# Mutations in a minibinder against a DUF7742 domain-containing protein

The target was a DUF7742 domain-containing protein from Amylibacter.

Target sequence: MRRIIHSDIVAAARVLLCVPTEQRDQMITTLFEIAHLGDKLRRRLGRKNLLFGDGTLRGAACLFEMKPQRNMSDIEFGQCFLMVLAKMQDKMRAHQARKLHKNL

Starting 65-residue binder: QDAEDFFRVARHPEPELAFYPRRYRRAARGLVRAVRRAAAEGDPAEALRAARRGLRRLLREVDRQ

Predicted structure:
Amino acid sequence: MRRIIHSDIVAAARVLLCVPTEQRDQMITTLFEIAHLGDKLRRRLGRKNLLFGDGTLRGAACLFEMKPQRNMSDIEFGQCFLMVLAKMQDKMRAHQARKLHKNL
Amino acid sequence: QDAEDFFRVARHPEPELAFYPRRYRRAARGLVRAVRRAAAEGDPAEALRAARRGLRRLLREVDRQ
């Protein structure tokens, strides 16, 4: 998937606000998978995949309903933001481990 | 702008499907349905499985060109 910036995390957290708490982990996992698939399709077709996003996390998030952005002091939004950030960190740590293993 | 275009395409996919090579369209249409179902029903796991099947089909067609 394409690089993740702050606006990607916000967009994904806004989707999680529309989803029951017990389904949020599954939803964020799906958003990352859609972004991954969209990036692969973009590379294979040589253009942005308008049907499934542009390969960014915010592009995948835009396929779903989103609530308005909230202040970071809002507990529920803060929890959703942390869920997205934690998933991103897990994927980045796994990626770095594979690069170090793959002989520099 | 990108978000607005995205919502419009997800609602009305047929104009964008016409930009795909003809042999990709069945798989891409299935993928659109899977994503829409997940958005409407809140069951993303089945939508993900359907999306992965559609991706594999599209990638296979691209690799055969």

All structures and binding outcomes described here were computed, and none was measured.

## F6H/L31S/L55I

F6H/L31S/L55I was expected to help greatly and became the incumbent. In helix 1, F6 had lain against the target's L50, L51, F52, G53, G59, C62 and L63. As the binder repositioned, the more polar H6 kept L50, G59 and C62, reached R58 and hydrogen-bonded to D54. In helix 3, S31 preserved the contact with target F52, while in helix 4, I55 kept target L37 and exchanged L41 for F52. The binder's R36 and P44 also gained hydrogen bonds, to the target's L63 backbone and T30 respectively. No single mutation could be credited.

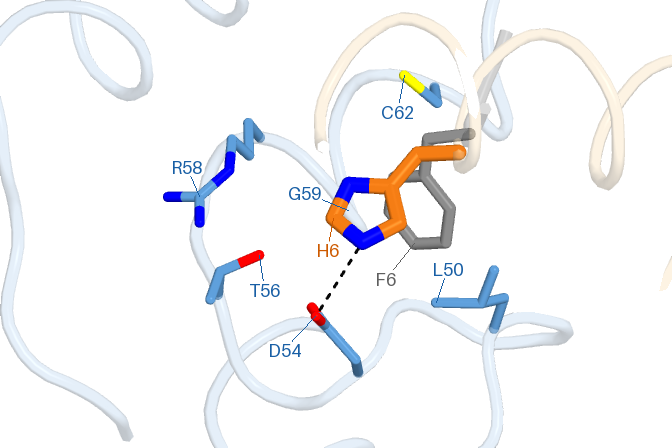
F6H near target L50, D54, R58, G59 and C62, with the old binder overlaid on the new pose (old side chain gray, new orange, target residues blue). Dashes in these pictures mark polar contacts in a single prediction; the description keeps to bonds found in a majority of the models.

## D5Y

D5Y was expected to hurt, and the incumbent was retained. D5, in helix 1, had grazed target L50, whereas the tyrosine found no stable partner. Binder R36 lost its hydrogen bond to the target's L63 backbone, although binder P13 gained contact with L51. The ring apparently added bulk without useful burial.

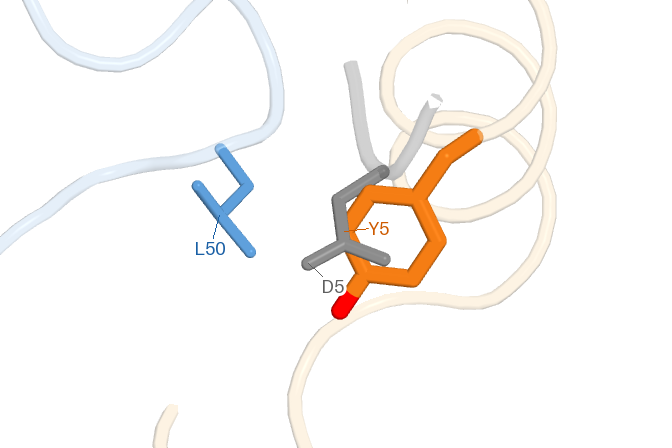
D5Y beside target L50.

## L48R

A large loss in predicted binding led to the rejection of L48R. This helix 4 leucine had rested on the target's T30 and E33. Arginine kept both and added T29, and binder R52 formed a salt bridge with E33, but binder A47 lost target F64. Placing a charge here may have disturbed nearby nonpolar packing, though the contacts did not explain the size of the loss.

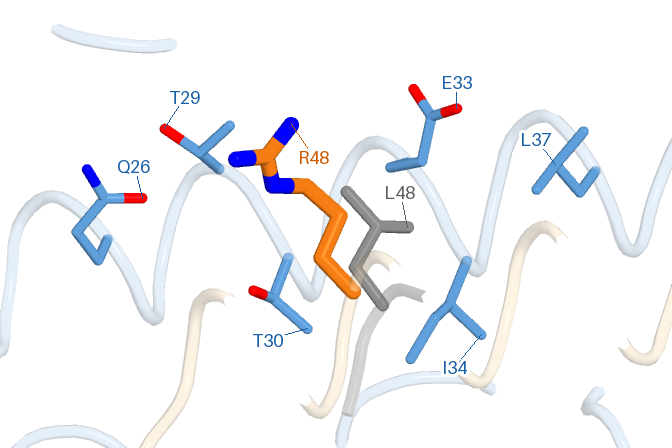
L48R among target Q26, T29, T30, E33, I34 and L37.

## D2Q/L17M/R52E

D2Q/L17M/R52E was also expected to hurt and was dropped. Near the N terminus, neutral Q2 lost the salt bridge that D2 had made with target R58. M17, in helix 2, sat more firmly against target L51, while E52, in helix 4, gave up the arginine's marginal contact with target E33. The binder moved, and its H6 lost both R58 and the hydrogen bond to D54. Poorer charge matching was a plausible cause.

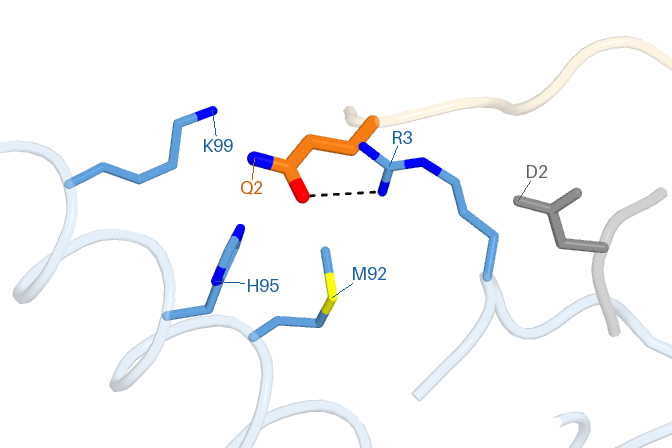
D2Q with target R3, M92, H95 and K99, the old binder superposed on the new pose.

## H6N/P13V/V32M

The incumbent stayed ahead of H6N/P13V/V32M, which was expected to hurt. N6 only brushed the target's C62 and F64, losing the histidine's broader contacts and its hydrogen bond to D54. V13, in helix 2, pressed closer to target L51, and M32, in helix 3, added L63 to its L51 contact. These nonpolar gains seemingly did not offset the losses, which included binder R36's hydrogen bond to the L63 backbone.

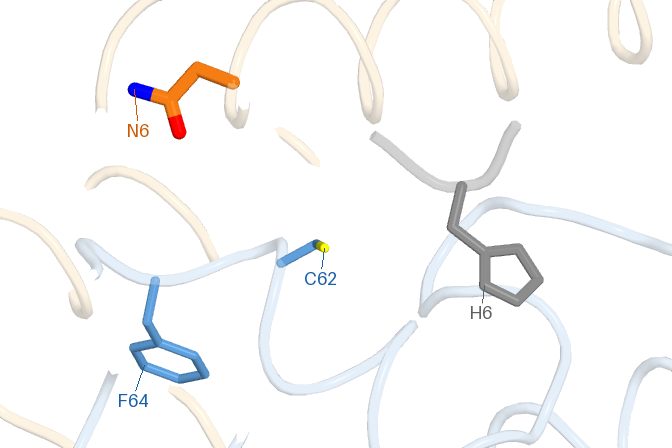
H6N near target C62 and F64, with the old binder overlaid on the new pose.

## A3L

A3L was expected to make little difference and was not adopted. In helix 1, A3 had skimmed the target's R58 and C62. The longer leucine settled against R58, but binder H6 lost its hydrogen bond to target D54, so the two effects may have cancelled.

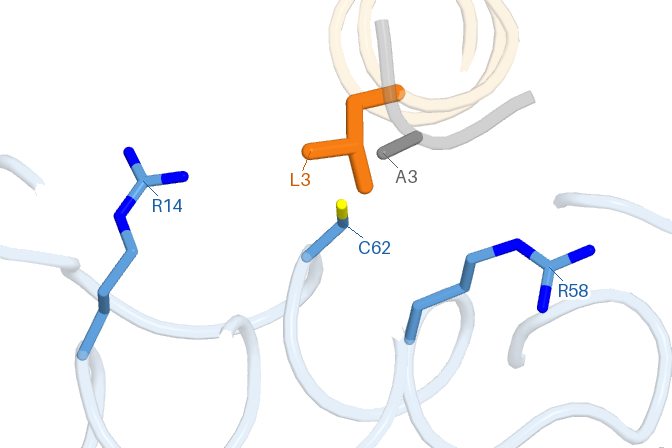
A3L with target R14, R58 and C62.

## H6F/S31F/A51V

H6F/S31F/A51V was expected to hurt severely and was discarded. In an altered pose, the restored F6 touched only target L63 and could not reproduce the histidine's hydrogen bond to D54. F31 contacted target F52, as serine had. In helix 4, A51 had fitted against target I34, but the branched valine made only glancing contact with I34 and T30. Binder R36 and A39 lost the target's L63 and F64, respectively. The larger side chains may have prevented close seating, but none was tested alone.

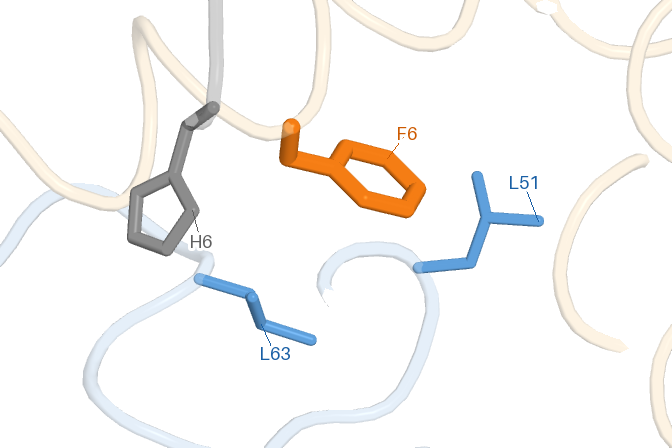
H6F near target L51 and L63, with the old binder superposed on the new pose.

## A39R

A39R was expected to help, and this mutant became the incumbent. A39, in helix 3, had touched target F64. Arginine preserved that contact and donated a hydrogen bond to the backbone of target L63, while binder R36 lost its own bond there. A long side chain with a polar tip probably suited this loop edge, where a backbone carbonyl lay beside an aromatic ring. Elsewhere, binder H6 bonded to the target's G59 backbone, and binder V9 and P44 gained L51 and V19, respectively.

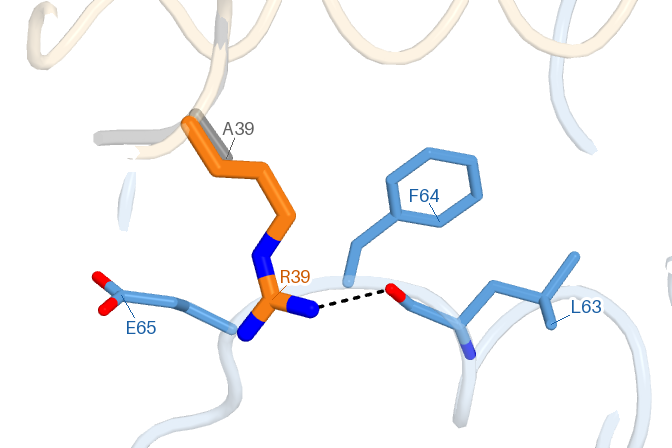
A39R beside target L63, F64 and E65, with the old binder overlaid on the new pose.

## E16F

Expected to hurt substantially, E16F was not retained. E16, in helix 2, had lain against target N49, which phenylalanine scarcely reached, and binder F19 lost target R47. An acid probably suited this polar, basic loop better than an aromatic ring did, consistent with the salt bridge between E16 and R47 in the starting design.

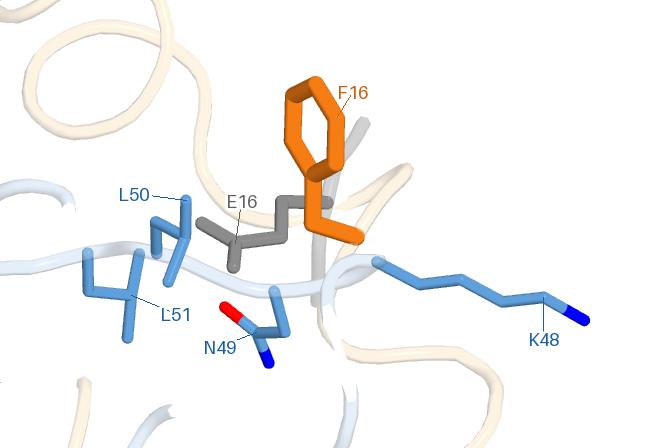
E16F beside target K48, N49, L50 and L51.

## D5E/F19R/L48R

D5E/F19R/L48R was expected neither to help nor to hurt, leaving the incumbent in place. E5 reached target L50, whereas R19, in helix 2, lost the phenylalanine's contact with target R47. Binder L48 had by now been nestled among the target's M27, T30, L31, I34 and F64. R48 kept only M27 and T30 of these, but hydrogen-bonded to Q26. That bond or the accompanying mutations may have compensated, since L48R alone had been expected to hurt greatly in an earlier background.

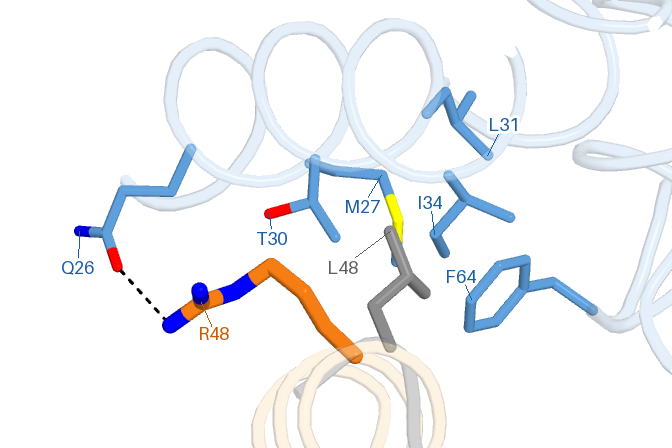
L48R among target Q26, M27, T30, L31, I34 and F64.

## Q1Y/I55P/R56H

Q1Y/I55P/R56H was expected to hurt badly and was rejected. The mutant could not be placed reliably on the target, so its contacts were unknown. In the incumbent, Q1 had no lasting partner, I55 lay against the target's I34, L37 and F52, and R56 formed a salt bridge with target E33. Proline probably disrupted helix 4, and the shorter, mostly neutral histidine would have been a poor replacement in the salt bridge.

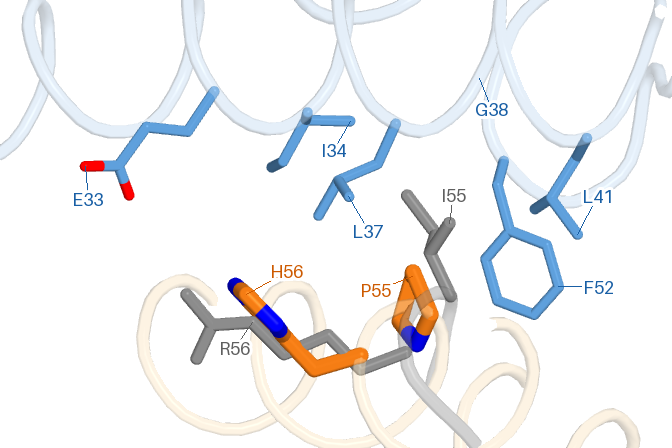
I55P and R56H with target E33, I34, L37, G38, L41 and F52.

## V9F/F19R/I55L

V9F/F19R/I55L was expected to help and replaced the incumbent. In helix 1, F9 contacted the target's L50 and L51, as valine had. R19 lay against target R47 despite their shared positive charge. L55 restored the starting residue and kept the isoleucine's partners, target I34, L37 and F52. Binder H6 lost its bond to the G59 backbone. The larger ring or the helix-favoring leucine may have improved the fit, but the largely unchanged contacts did not identify a cause.

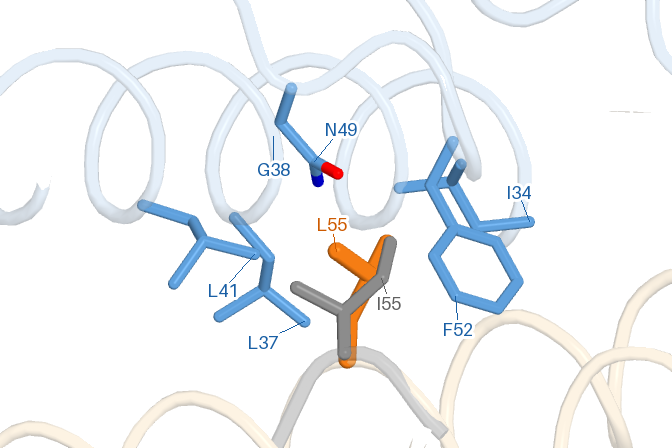
I55L among target I34, L37, G38, L41, N49 and F52.

## V35I/P44F/G54A

The mutant V35I/P44F/G54A was expected to hurt greatly and was set aside. In helix 3, I35 firmed up the valine's light contact with target F52. In helix 4, F44 added target C18 and P20 to the proline's V19, and A54 grazed F52 where glycine had made no stable contact. However, binder A45, A47 and L48 lost the target's M27, F64 and L31, respectively, suggesting that the extra bulk displaced the start of helix 4.

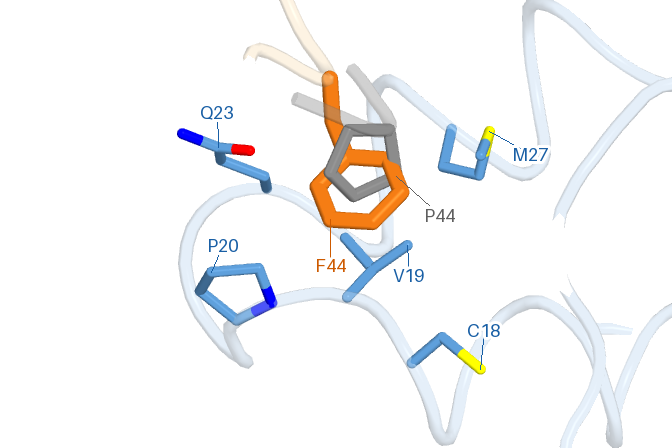
P44F near target C18, V19, P20, Q23 and M27.

## D2E

No clear effect was expected from D2E, and it was not carried forward. D2 had no persistent target contact in this incumbent, and the longer glutamate approached the similarly charged target D54. Any repulsion may have been balanced by new contacts from binder H6 to D54 and from binder V62 to target R44.

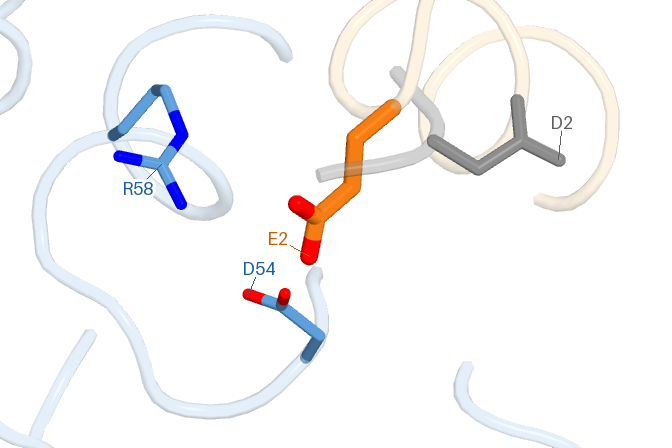
D2E near target D54 and R58.

## R39K

R39K left predicted binding essentially unchanged, so arginine was kept. Lysine made the same hydrogen bond to the target's L63 backbone and also leaned on F64. The position appeared to call for a long, basic hydrogen-bond donor, with no particular need for a guanidinium group.

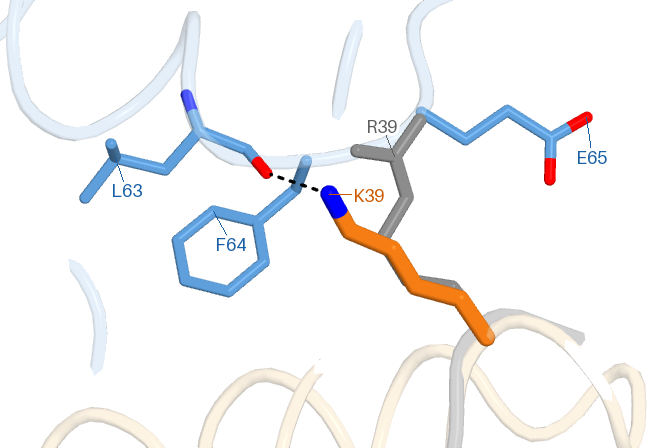
R39K beside target L63, F64 and E65.

## P44F

On its own, P44F was expected to hurt, and the incumbent stood. Phenylalanine traded the proline's contact with target V19 for C18 and E65. Gains elsewhere, including binder Y24 against target L45, did not compensate. Proline is well suited to the start of a helix, and its compact ring may have positioned helix 4 better, consistent with the predicted decline in both F44 mutants.

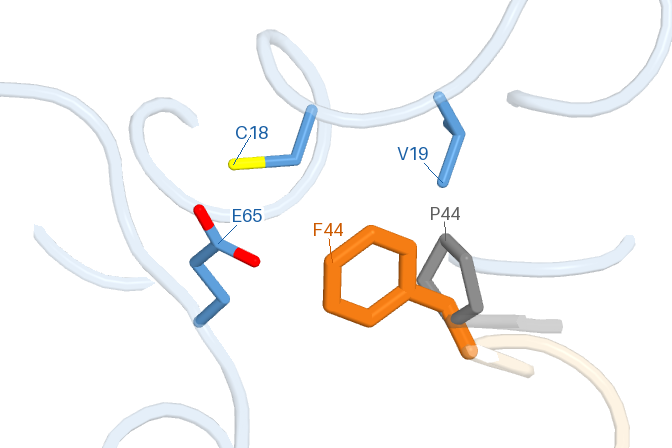
P44F near target C18, V19 and E65.

## F9T/L17Y/L48M

F9T/L17Y/L48M was expected to hurt markedly and was not adopted. The small, polar T9 lost the target's L50 and L51, and Y17 lost the leucine's faint contact with L51. As the binder reoriented, M48 kept target M27 but exchanged L31, I34 and F64 for the more polar Q26 and T30. Binder P44, A45 and A51 also lost contacts. Weakening two hydrophobic patches at once probably accounted for the result.

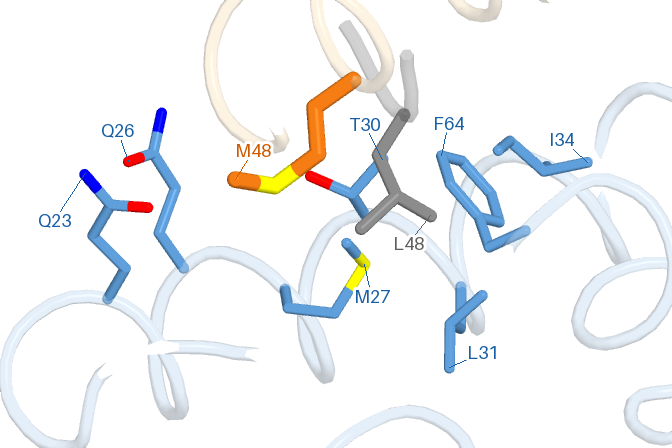
L48M among target Q23, Q26, M27, T30, L31, I34 and F64.

## Final design

The best design carried F6H/V9F/F19R/L31S/A39R, with position 55 returned to leucine. It was predicted to bind far better than the starting design, and its interface was modelled with confidence.

Final sequence: QDAEDHFRFARHPEPELARYPRRYRRAARGSVRAVRRARAEGDPAEALRAARRGLRRLLREVDRQ

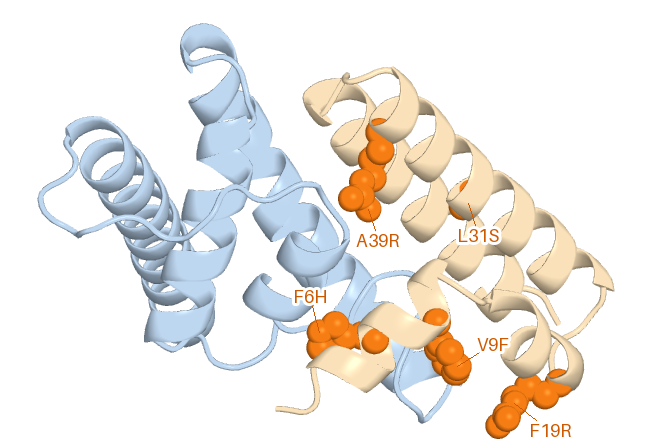
The final complex, with the target pale blue, the binder pale orange and side chains that differ from the start shown as orange spheres.

## What the predictions favor

The predictions favored an intact helix 4 laid along the target's hydrophobic surface. Binder L48 covered target M27, L31, I34 and F64, a small A51 fitted against I34, F52 and F64, and L55, L58 and L59 extended the nonpolar face toward L37 and L41. Binder F9, P13 and V32 covered the target's L50–L51 loop segment. Histidine at binder position 6 and serine at 31 were present in every improved design, but their individual contributions were unresolved.

Charged side chains were favored around this core. Binder R52 and R56 paired with target E33, D63 with target R44, and E16 with target R47. Arginine or lysine at position 39 supplied a hydrogen bond to the target's L63 backbone.

The single mutations to avoid were aromatic replacements of binder D5, E16 and P44, along with L48R, whose predicted cost depended on context. Evidence against proline at 55, added bulk at 51 or 54 and a small polar residue at 9 came only from combined mutants. New contacts at a mutated position often brought no predicted benefit when established contacts were lost elsewhere.